# An antibody Fv against a Brucella/Ochrobactrum glyoxalase-family protein

The surface this antibody covers consists of two helices and their neighbouring loops and strands, where small hydrophobic side chains and exposed backbone lie among charged residues. It belongs to a glyoxalase/bleomycin resistance/dioxygenase superfamily protein from the Brucella/Ochrobactrum group.

Target sequence: MNIIAHVEIPVTDIDRAIAFYSDVFRVGFGKIAEIHGNRMAYFPFEEGKEGASCALAEGEVYVPTVNGAIIYFSVTDIDAVIARATAIGSDLLFPKTALPDGGFVAEILDSEGNRIAIQQL

Starting design: VH: QVQLQESGPGLVKPSETLSLTCTVSGFSRYLNAVHWVRQAPGKGLEWLGVISWDGNSYYNTPFTSRLTISVDTSKNQFSLKLSSVTAADTAVYYCARYGPTAEHHWGQGTLVTVSS VL: EIVLTQSPDFQSVTPKEKVTITCRASQSVDNYLHWYQQKPDQSPKLLIKHADELVSGIPSRFSGSGSGTDFTLTINSLEAEDAATYYCQQKDEPPWTFGQGTKLEIK

The two are predicted to dock like this:
């Protein structure tokens, strides 16, 4: 059993964050949910598939940082993701780097100031 | 409010280097990139390239050997240099910022004429 | 490189008419397609983003539709001030190319 069940990415401006992740990763978000005064936007999630659920979270305790846990996003075309991020001004914090068993990794700065990773296996 | 303004010499001699500056104000902390677009007289828009604040850049394929786009973060300035120019490089040159939430901000453009 | 082909290249139009301009991409760009208006001696102005999202401050007579490879800009009741050149641009993958433009003139 993979023990990570859910991830929340802190955001300061949830509408800006939705736009960033939608543009860069080609993902859609549902309506923003309100939970205990916090605003949440969920990434697409499919039960029975690998991976944890994930949400963008706006609220008092959700403070973006470049120094936090690094979330790895699986993508099919890492070059396209990096290009789309560059087009809207995302910094490339760790350049595209080959993994030992094939595939690639990179790290970028999201719209909120979080360091996130991109992985193509 | 984001504002962009192009500046540089309006006349450049053939075979020399065209140099332009885009001065930007009102940028956000994390999403700072500038696109360069040009338009020859009576012709359409041509995308030249983009650079982000950290210096990561992409160029349109025909320009990879002649075009350099750079950023000076201490001056909030983006620069374009196009080497070995010919009359075909005569155009209005624009800088523009594209953001994820929608606002496309364009400078007013500057005409550069390549003539001896 | 993704090539965008606009139709028509030029159209002479009468005020109050409905005008349709098309843009076809050489491969799918999803909804990463934008429409610009450019009047003589002015910088381009964004009208429609992401194929169908009207930009704030743009008159509601402008609308966009389409996804994938086929896109349409519509002006439902043309006004004299709409005489301009219109461009599509894709922002799906670099180079972020423009269509060749469609010039509208008033009869």
């Amino acid at each position: 059993m993979n023990i990570i069940a859910h991830v929340e990415i802190p955001v300061t401006d949830i509408d800006r964050a939705i736009a960033f992740y939608s543009d860069v990763f080609r993902v859609g978000f549902g309506k923003i949910a309100e939970i205990h005064g916090n605003r949440m936007a969920y990434f697409p999630f499919e039960e029975g598939k690998e991976g944890a659920s994930c949400a963008l979270a706006e609220g008092e305790v959700y403070v973006p940082t470049v120094n936090g846990a690094i979330i790895y996003f699986s993508v099919t075309d890492i070059d396209a993701v990096i290009a789309r991020a560059t087009a809207i001004g995302s910094d490339l914090l760790f350049p595209k780097t080959a993994l030992p068993d094939g595939g690639f990794v990179a790290e970028i700065l999201d719209s909120e100031g979080n360091r996130i990773a991109i992985q193509q296996l | 409010q984001v504002q962009l303004q192009e500046s540089g010499p309006g006349l450049v001699k053939p075979s020399e280097t065209l140099s332009l500056t885009c001065t930007v104000s009102g940028f956000s902390r994390y999403l700072n990139a500038v696109h360069w677009v040009r338009q020859a007289p009576g012709k359409g828009l041509e995308w030249l390239g983009v650079i982000s604040w950290d210096g990561n850049s992409y160029y349109n394929t025909p320009f990879t050997s002649r075009l350099t786009i750079s950023v000076d973060t201490s001056k909030n300035q983006f620069s374009l240099k196009l080497s070995s120019v010919t009359a075909a490089d005569t155009a209005v040159y624009y800088c523009a910022r594209y953001g994820p939430t929608a606002e496309h901000h364009w400078g007013q453009g500057t005409l550069v004429t390549v003539s001896s | 490189e993704i090539v965008l082909t606009q139709s028509p290249d030029f159209q002479s139009v009468t005020p109050k008419e409905k005008v349709t301009i098309t843009c076809r991409a050489s491969q799918s760009v999803d909804n990463y397609l934008h429409w610009y208006q450019q009047k003589p001696d002015q910088s381009p102005k964004l009208l429609i983003k992401h194929a169908d999202e009207l930009v704030s401050g743009i008159p509601s007579r402008f609308s966009g539709s389409g996804s994938g490879t086929d896109f349409t800009l519509t002006i439902n009741s043309l006004e004299a001030e709409d005489a301009a050149t219109y461009y599509c641009q894709q922002k799906d993958e670099p180079p972020w190319t423009f269509g060749q433009g469609t010039k509208l003139e008033i009869k």

All structures and binding effects here come from computation, not measurement. Numbering runs sequentially along each chain, and binder residues are labelled heavy or light. Each mutant is built on and compared with the best design so far, called the template.

At the start, heavy CDR-H2 lies along target Ala83 to Leu92, with light CDR-L3 beside it. Heavy Tyr30 and Leu31 cover the area around target Ser111, while light Tyr32 and Asp92 meet target Arg26.

## Heavy p.Ser52Thr

In terms of predicted binding, heavy p.Ser52Thr is a step backward from the template. The CDR-H2 serine rests against target Gly89, where threonine's extra methyl may not fit. The mutant has no reliable modelled placement, so crowding remains an inference.

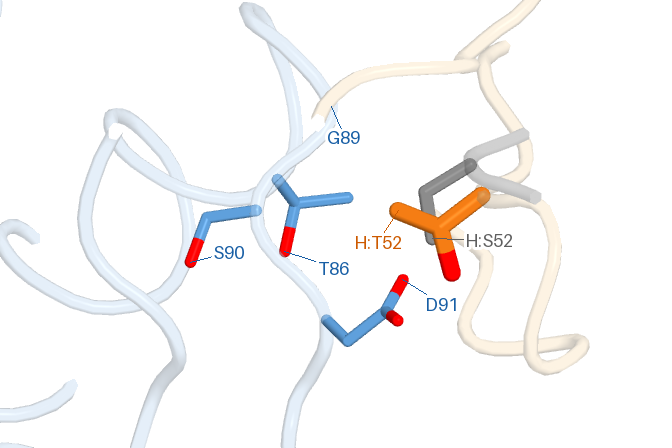
Heavy p.Ser52Thr, with the old side chain gray, the new one orange, and target Thr86, Gly89, Ser90 and Asp91 blue. In every panel, a dashed line is a polar contact in that particular model; the text goes by what most predictions agree on, which may be fewer bonds.

## Heavy p.Tyr58Thr / light p.Pro94Tyr

With heavy p.Tyr58Thr / light p.Pro94Tyr, predicted binding weakens sharply. In the template, heavy Tyr58 covers target Ala83 and Thr86, and light Pro94 also meets Ala83. Removing one ring and adding a bulky one nearby may spoil the fit against this helix, but the mutant cannot be placed with confidence and neither edit is isolated.

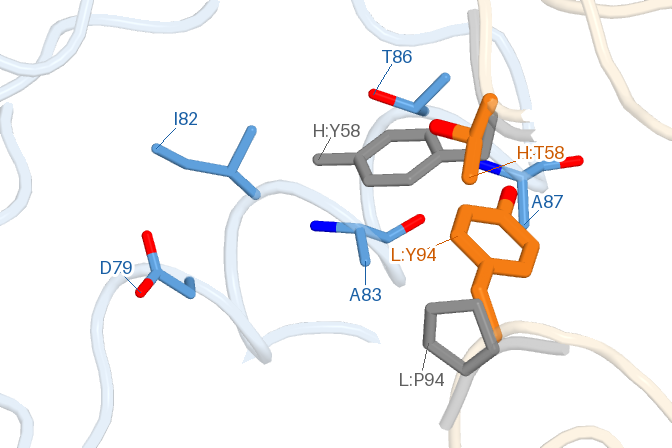
Heavy p.Tyr58Thr / light p.Pro94Tyr, laid onto the template's pose beside target Ala83, Thr86 and Ala87.

## Heavy p.Asp54Ser / light p.Trp96Phe

The binder bearing heavy p.Asp54Ser / light p.Trp96Phe is predicted to stick better than the template. Heavy Asp54 sits near another negative charge, target Asp91. Serine removes that pairing, hydrogen-bonds to Asp91 through its own backbone, and keeps the bond to the backbone of target Leu92. Light Phe96 retains tryptophan's contact with target Ala87 but loses Ala83. Charge relief may help, though either edit could be responsible. This mutant becomes the template.

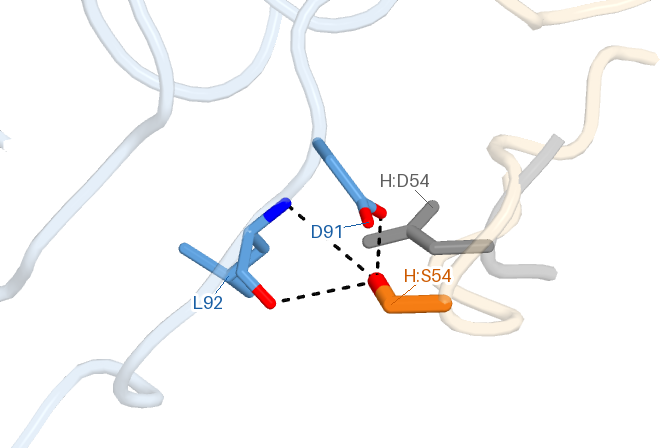
Heavy p.Asp54Ser beside target Asp91 and Leu92.

## Heavy p.Pro100Ala / light p.Phe96Trp

For modelled binding, heavy p.Pro100Ala / light p.Phe96Trp is a setback. Heavy Pro100, in CDR-H3, nestles against target Ala19, Phe20 and Ile88, whereas alanine reaches only Ala19. Light Trp96 regains target Ala83, but heavy Ser54 loses its bond to target Leu92. Reduced hydrophobic cover is one possible cause, and the template stays.

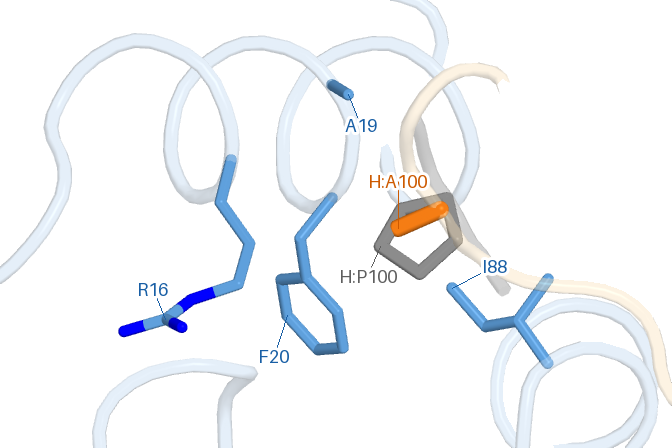
Heavy p.Pro100Ala near target Ala19, Phe20 and Ile88.

## Heavy p.Thr101Gly

With heavy p.Thr101Gly, computed binding improves. The CDR-H3 threonine only grazes target Arg16 and Ala19. Glycine makes a backbone hydrogen bond to target Asp23, and heavy Leu31 gains contact with target Ser90. Glycine's conformational freedom probably lets the main chain turn toward the carboxylate. The edit is carried forward.

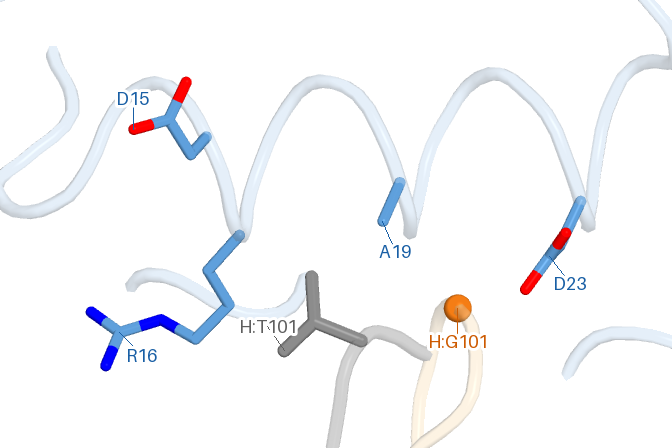
Heavy p.Thr101Gly near target Arg16, Ala19 and Asp23.

## Heavy p.Pro100Ile

The binder bearing heavy p.Pro100Ile is expected to hold the target less well than the template. Isoleucine meets target Ala19, Phe20 and Ile88 as proline does, but heavy Gly101 loses its bond to target Asp23, and heavy Tyr30 leaves target Ser111. This suggests that proline shapes the loop as well as supplying hydrophobic surface.

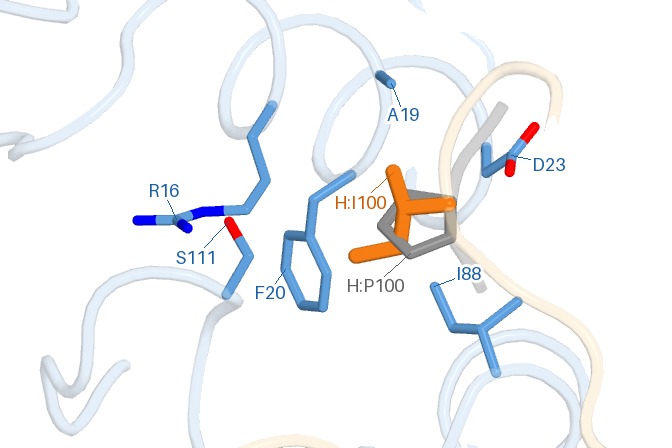
Heavy p.Pro100Ile among target Ala19, Phe20, Asp23, Ile88 and Ser111.

## Heavy p.Val50Ser

In predicted binding, heavy p.Val50Ser is a large step backward. This CDR-H2 valine hardly reaches target Thr86, and the mutant yields no trustworthy pose, so the contacts do not explain the loss. Valine may support neighbouring binder side chains in a way that small, polar serine cannot.

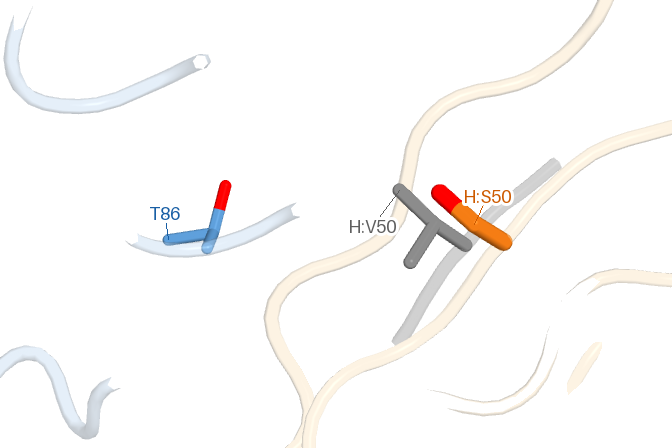
Heavy p.Val50Ser beside target Thr86.

## Heavy p.Asn32Ser / p.Ser54Asn / p.Tyr58His

With heavy p.Asn32Ser / p.Ser54Asn / p.Tyr58His, modelled binding weakens greatly. In the template, heavy Asn32 in CDR-H1 pairs backbone to backbone with target Gly89, heavy Ser54 bonds to target Asp91, and heavy Tyr58 covers target Ala83 and Thr86. The smaller, more polar histidine may cover the helix poorly, but no dependable complex emerges and any of the edits could contribute.

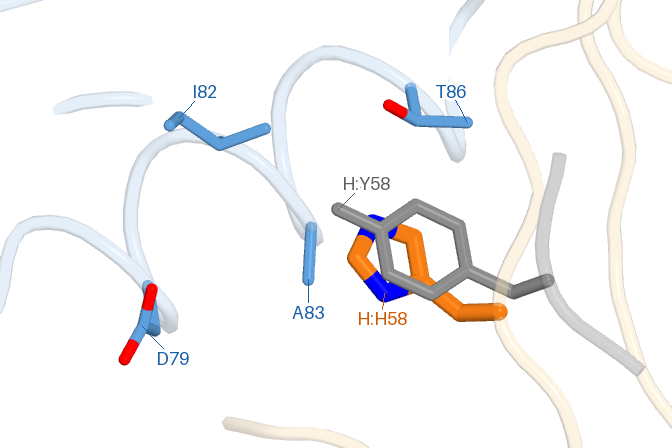
Heavy p.Tyr58His near target Asp79, Ile82, Ala83 and Thr86.

## Heavy p.Tyr58Glu / light p.Phe96Arg

The binder bearing heavy p.Tyr58Glu / light p.Phe96Arg is predicted to stick far worse than the template. The two aromatic rings together cover target Ala83, Thr86 and Ala87. Those residues offer no countercharge, so burying glutamate or arginine there is probably costly, although the mutant's placement is uncertain.

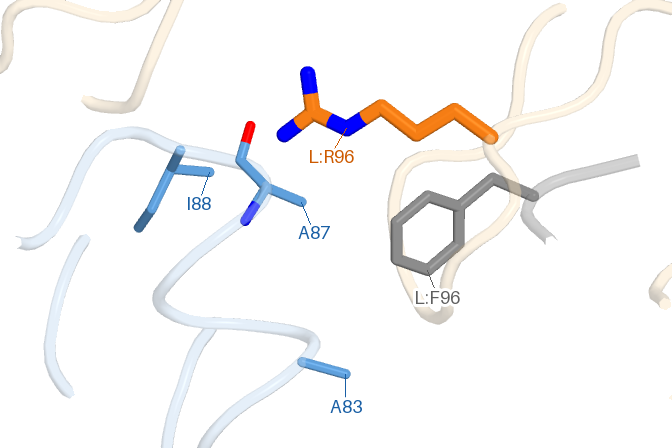
Light p.Phe96Arg near target Ala83, Ala87 and Ile88.

## Light p.Phe96Met

In terms of computed binding, light p.Phe96Met is an improvement over the template. Phenylalanine touches target Ala83 and Ala87 in this template, while methionine touches only Ala87. Light Tyr32 and the backbone of light Asp92 gain hydrogen bonds to target Arg26. In exchange, light Asp30 leaves Arg26, and light Tyr32 loses target Arg84 and its bond to the backbone of target Asp23. A flexible hydrophobic side chain may let the light loops settle differently. Methionine enters the template.

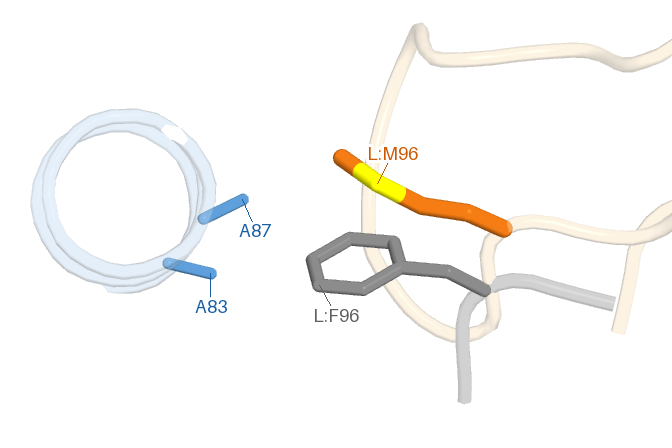
Light p.Phe96Met beside target Ala83 and Ala87.

## Heavy p.Trp53Gly / light p.Pro94Ile

With heavy p.Trp53Gly / light p.Pro94Ile, predicted binding improves. Heavy Trp53 merely brushes target Asp91, whereas glycine gives it a backbone hydrogen bond. Light Ile94 keeps proline's nonpolar contact with target Ala83. The new bond resembles that of heavy Gly101, but the credit cannot be divided. Both edits are kept.

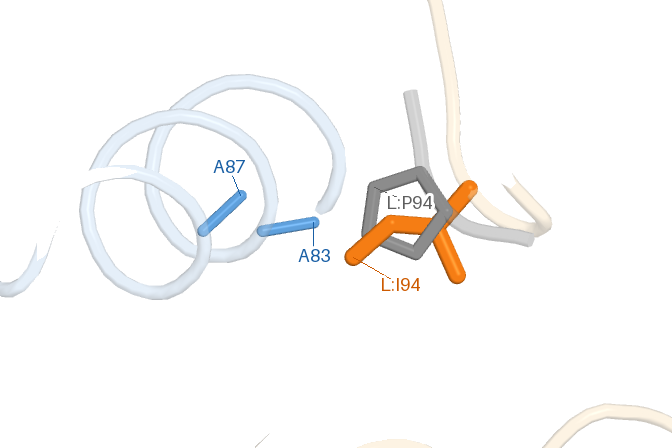
Light p.Pro94Ile beside target Ala83 and Ala87.

## Heavy p.Ser54Asp / p.Tyr98Phe

The binder bearing heavy p.Ser54Asp / p.Tyr98Phe is expected to stick about as well as the template. Aspartate restores the like-charge pairing with target Asp91 and drops the backbone bond to it. Either ring at heavy 98, in CDR-H3, only skims target Ala87 and Ile88. Heavy Ser52 gains target Gly89, while heavy Asn56 and Pro100 lose target Leu92 and Phe20, respectively. The charge appears tolerable in this combination, but the template is unchanged.

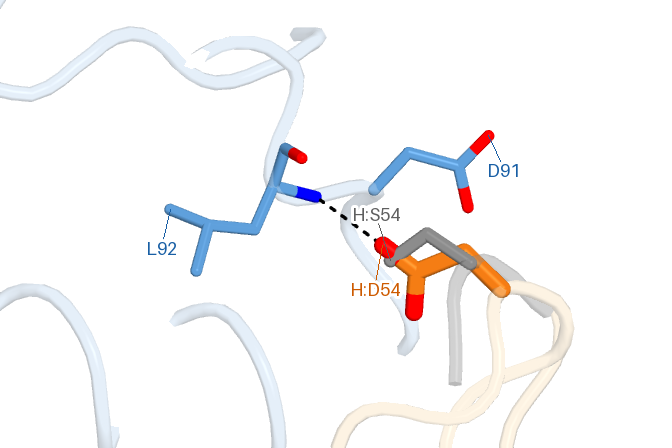
Heavy p.Ser54Asp beside target Asp91 and Leu92.

## Heavy p.Tyr98Phe / light p.Lys91Thr / light p.Met96Phe

For modelled binding, heavy p.Tyr98Phe / light p.Lys91Thr / light p.Met96Phe is an advance on the template. Heavy 98 and light 91 remain marginal contacts, although threonine removes a positive charge near target Arg26. Light Phe96 rests on target Ala87, which methionine by now scarcely reaches. Light Ile94 also gains Ala87, light Tyr32 bonds to target Asp23, and heavy Pro100 loses target Phe20. Since methionine outranks phenylalanine as a single edit, the gain may depend on the surrounding changes. All three are kept.

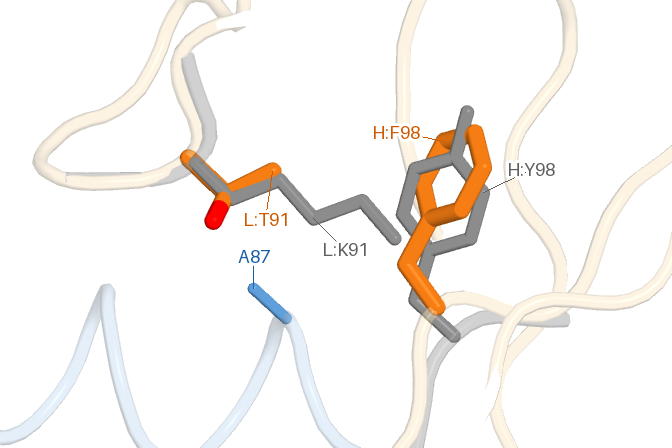
Heavy p.Tyr98Phe / light p.Lys91Thr with target Ala87.

## Heavy p.Gly99Ala

With heavy p.Gly99Ala, predicted binding holds steady. The CDR-H3 glycine lightly touches target Asp23 and Ile88, and alanine only Ile88. Heavy Pro100 regains target Phe20, while heavy Leu31 loses target Gly89 and Ser90. These shifts may cancel, and the template keeps glycine.

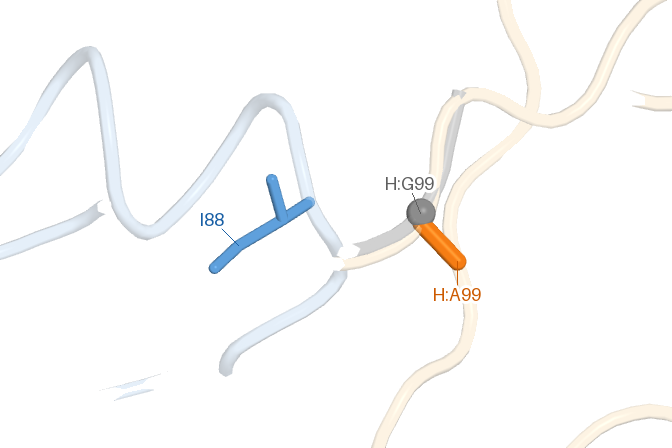
Heavy p.Gly99Ala beside target Ile88.

## The resulting design and what the target wants

The best design carries heavy p.Trp53Gly / p.Asp54Ser / p.Tyr98Phe / p.Thr101Gly and light p.Lys91Thr / p.Pro94Ile / p.Trp96Phe. Its predicted binding is far better than the starting design's, and its interface is modelled with confidence.

Final design: VH: QVQLQESGPGLVKPSETLSLTCTVSGFSRYLNAVHWVRQAPGKGLEWLGVISGSGNSYYNTPFTSRLTISVDTSKNQFSLKLSSVTAADTAVYYCARFGPGAEHHWGQGTLVTVSS VL: EIVLTQSPDFQSVTPKEKVTITCRASQSVDNYLHWYQQKPDQSPKLLIKHADELVSGIPSRFSGSGSGTDFTLTINSLEAEDAATYYCQQTDEIPFTFGQGTKLEIK

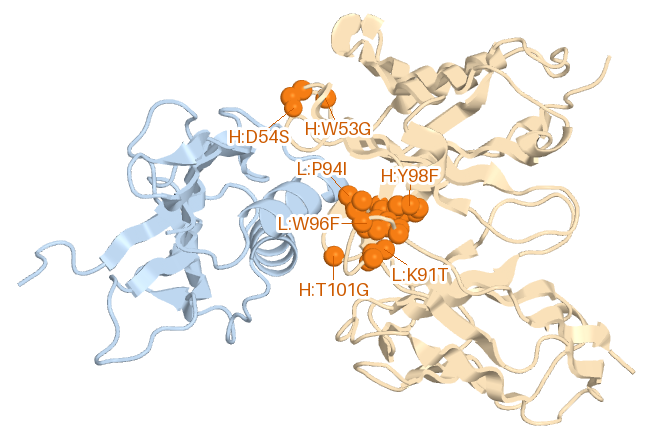
The whole final complex, with the target pale blue, the binder pale orange and side chains that differ from the start as orange spheres.

The predictions favor uncharged, largely hydrophobic cover over target Ala83, Thr86 and Ala87: tyrosine at heavy 58, isoleucine at light 94, and phenylalanine or methionine at light 96, depending on context. They also favor heavy Pro100 against target Ala19 and Ile88, and small residues whose backbones can reach target aspartates. That case is clearest for heavy Gly101 at Asp23, while heavy Gly53 and Ser54, near Asp91, are supported only in combinations.

Several unedited residues also carry the modelled interface. Heavy Tyr30 and Leu31 supply packing around target Ser111, heavy His35 and Asn56 hydrogen-bond to target Ala87 and Thr86, and light Tyr32 and Asp92 give target Arg26 hydrogen bonds and a salt bridge.

The predictions argue against threonine at heavy 52, serine at heavy 50, replacing heavy Pro100, and introducing charges together at heavy 58 and light 96. Every mutant lacking heavy Tyr58 ranks far worse, though each carries other edits too.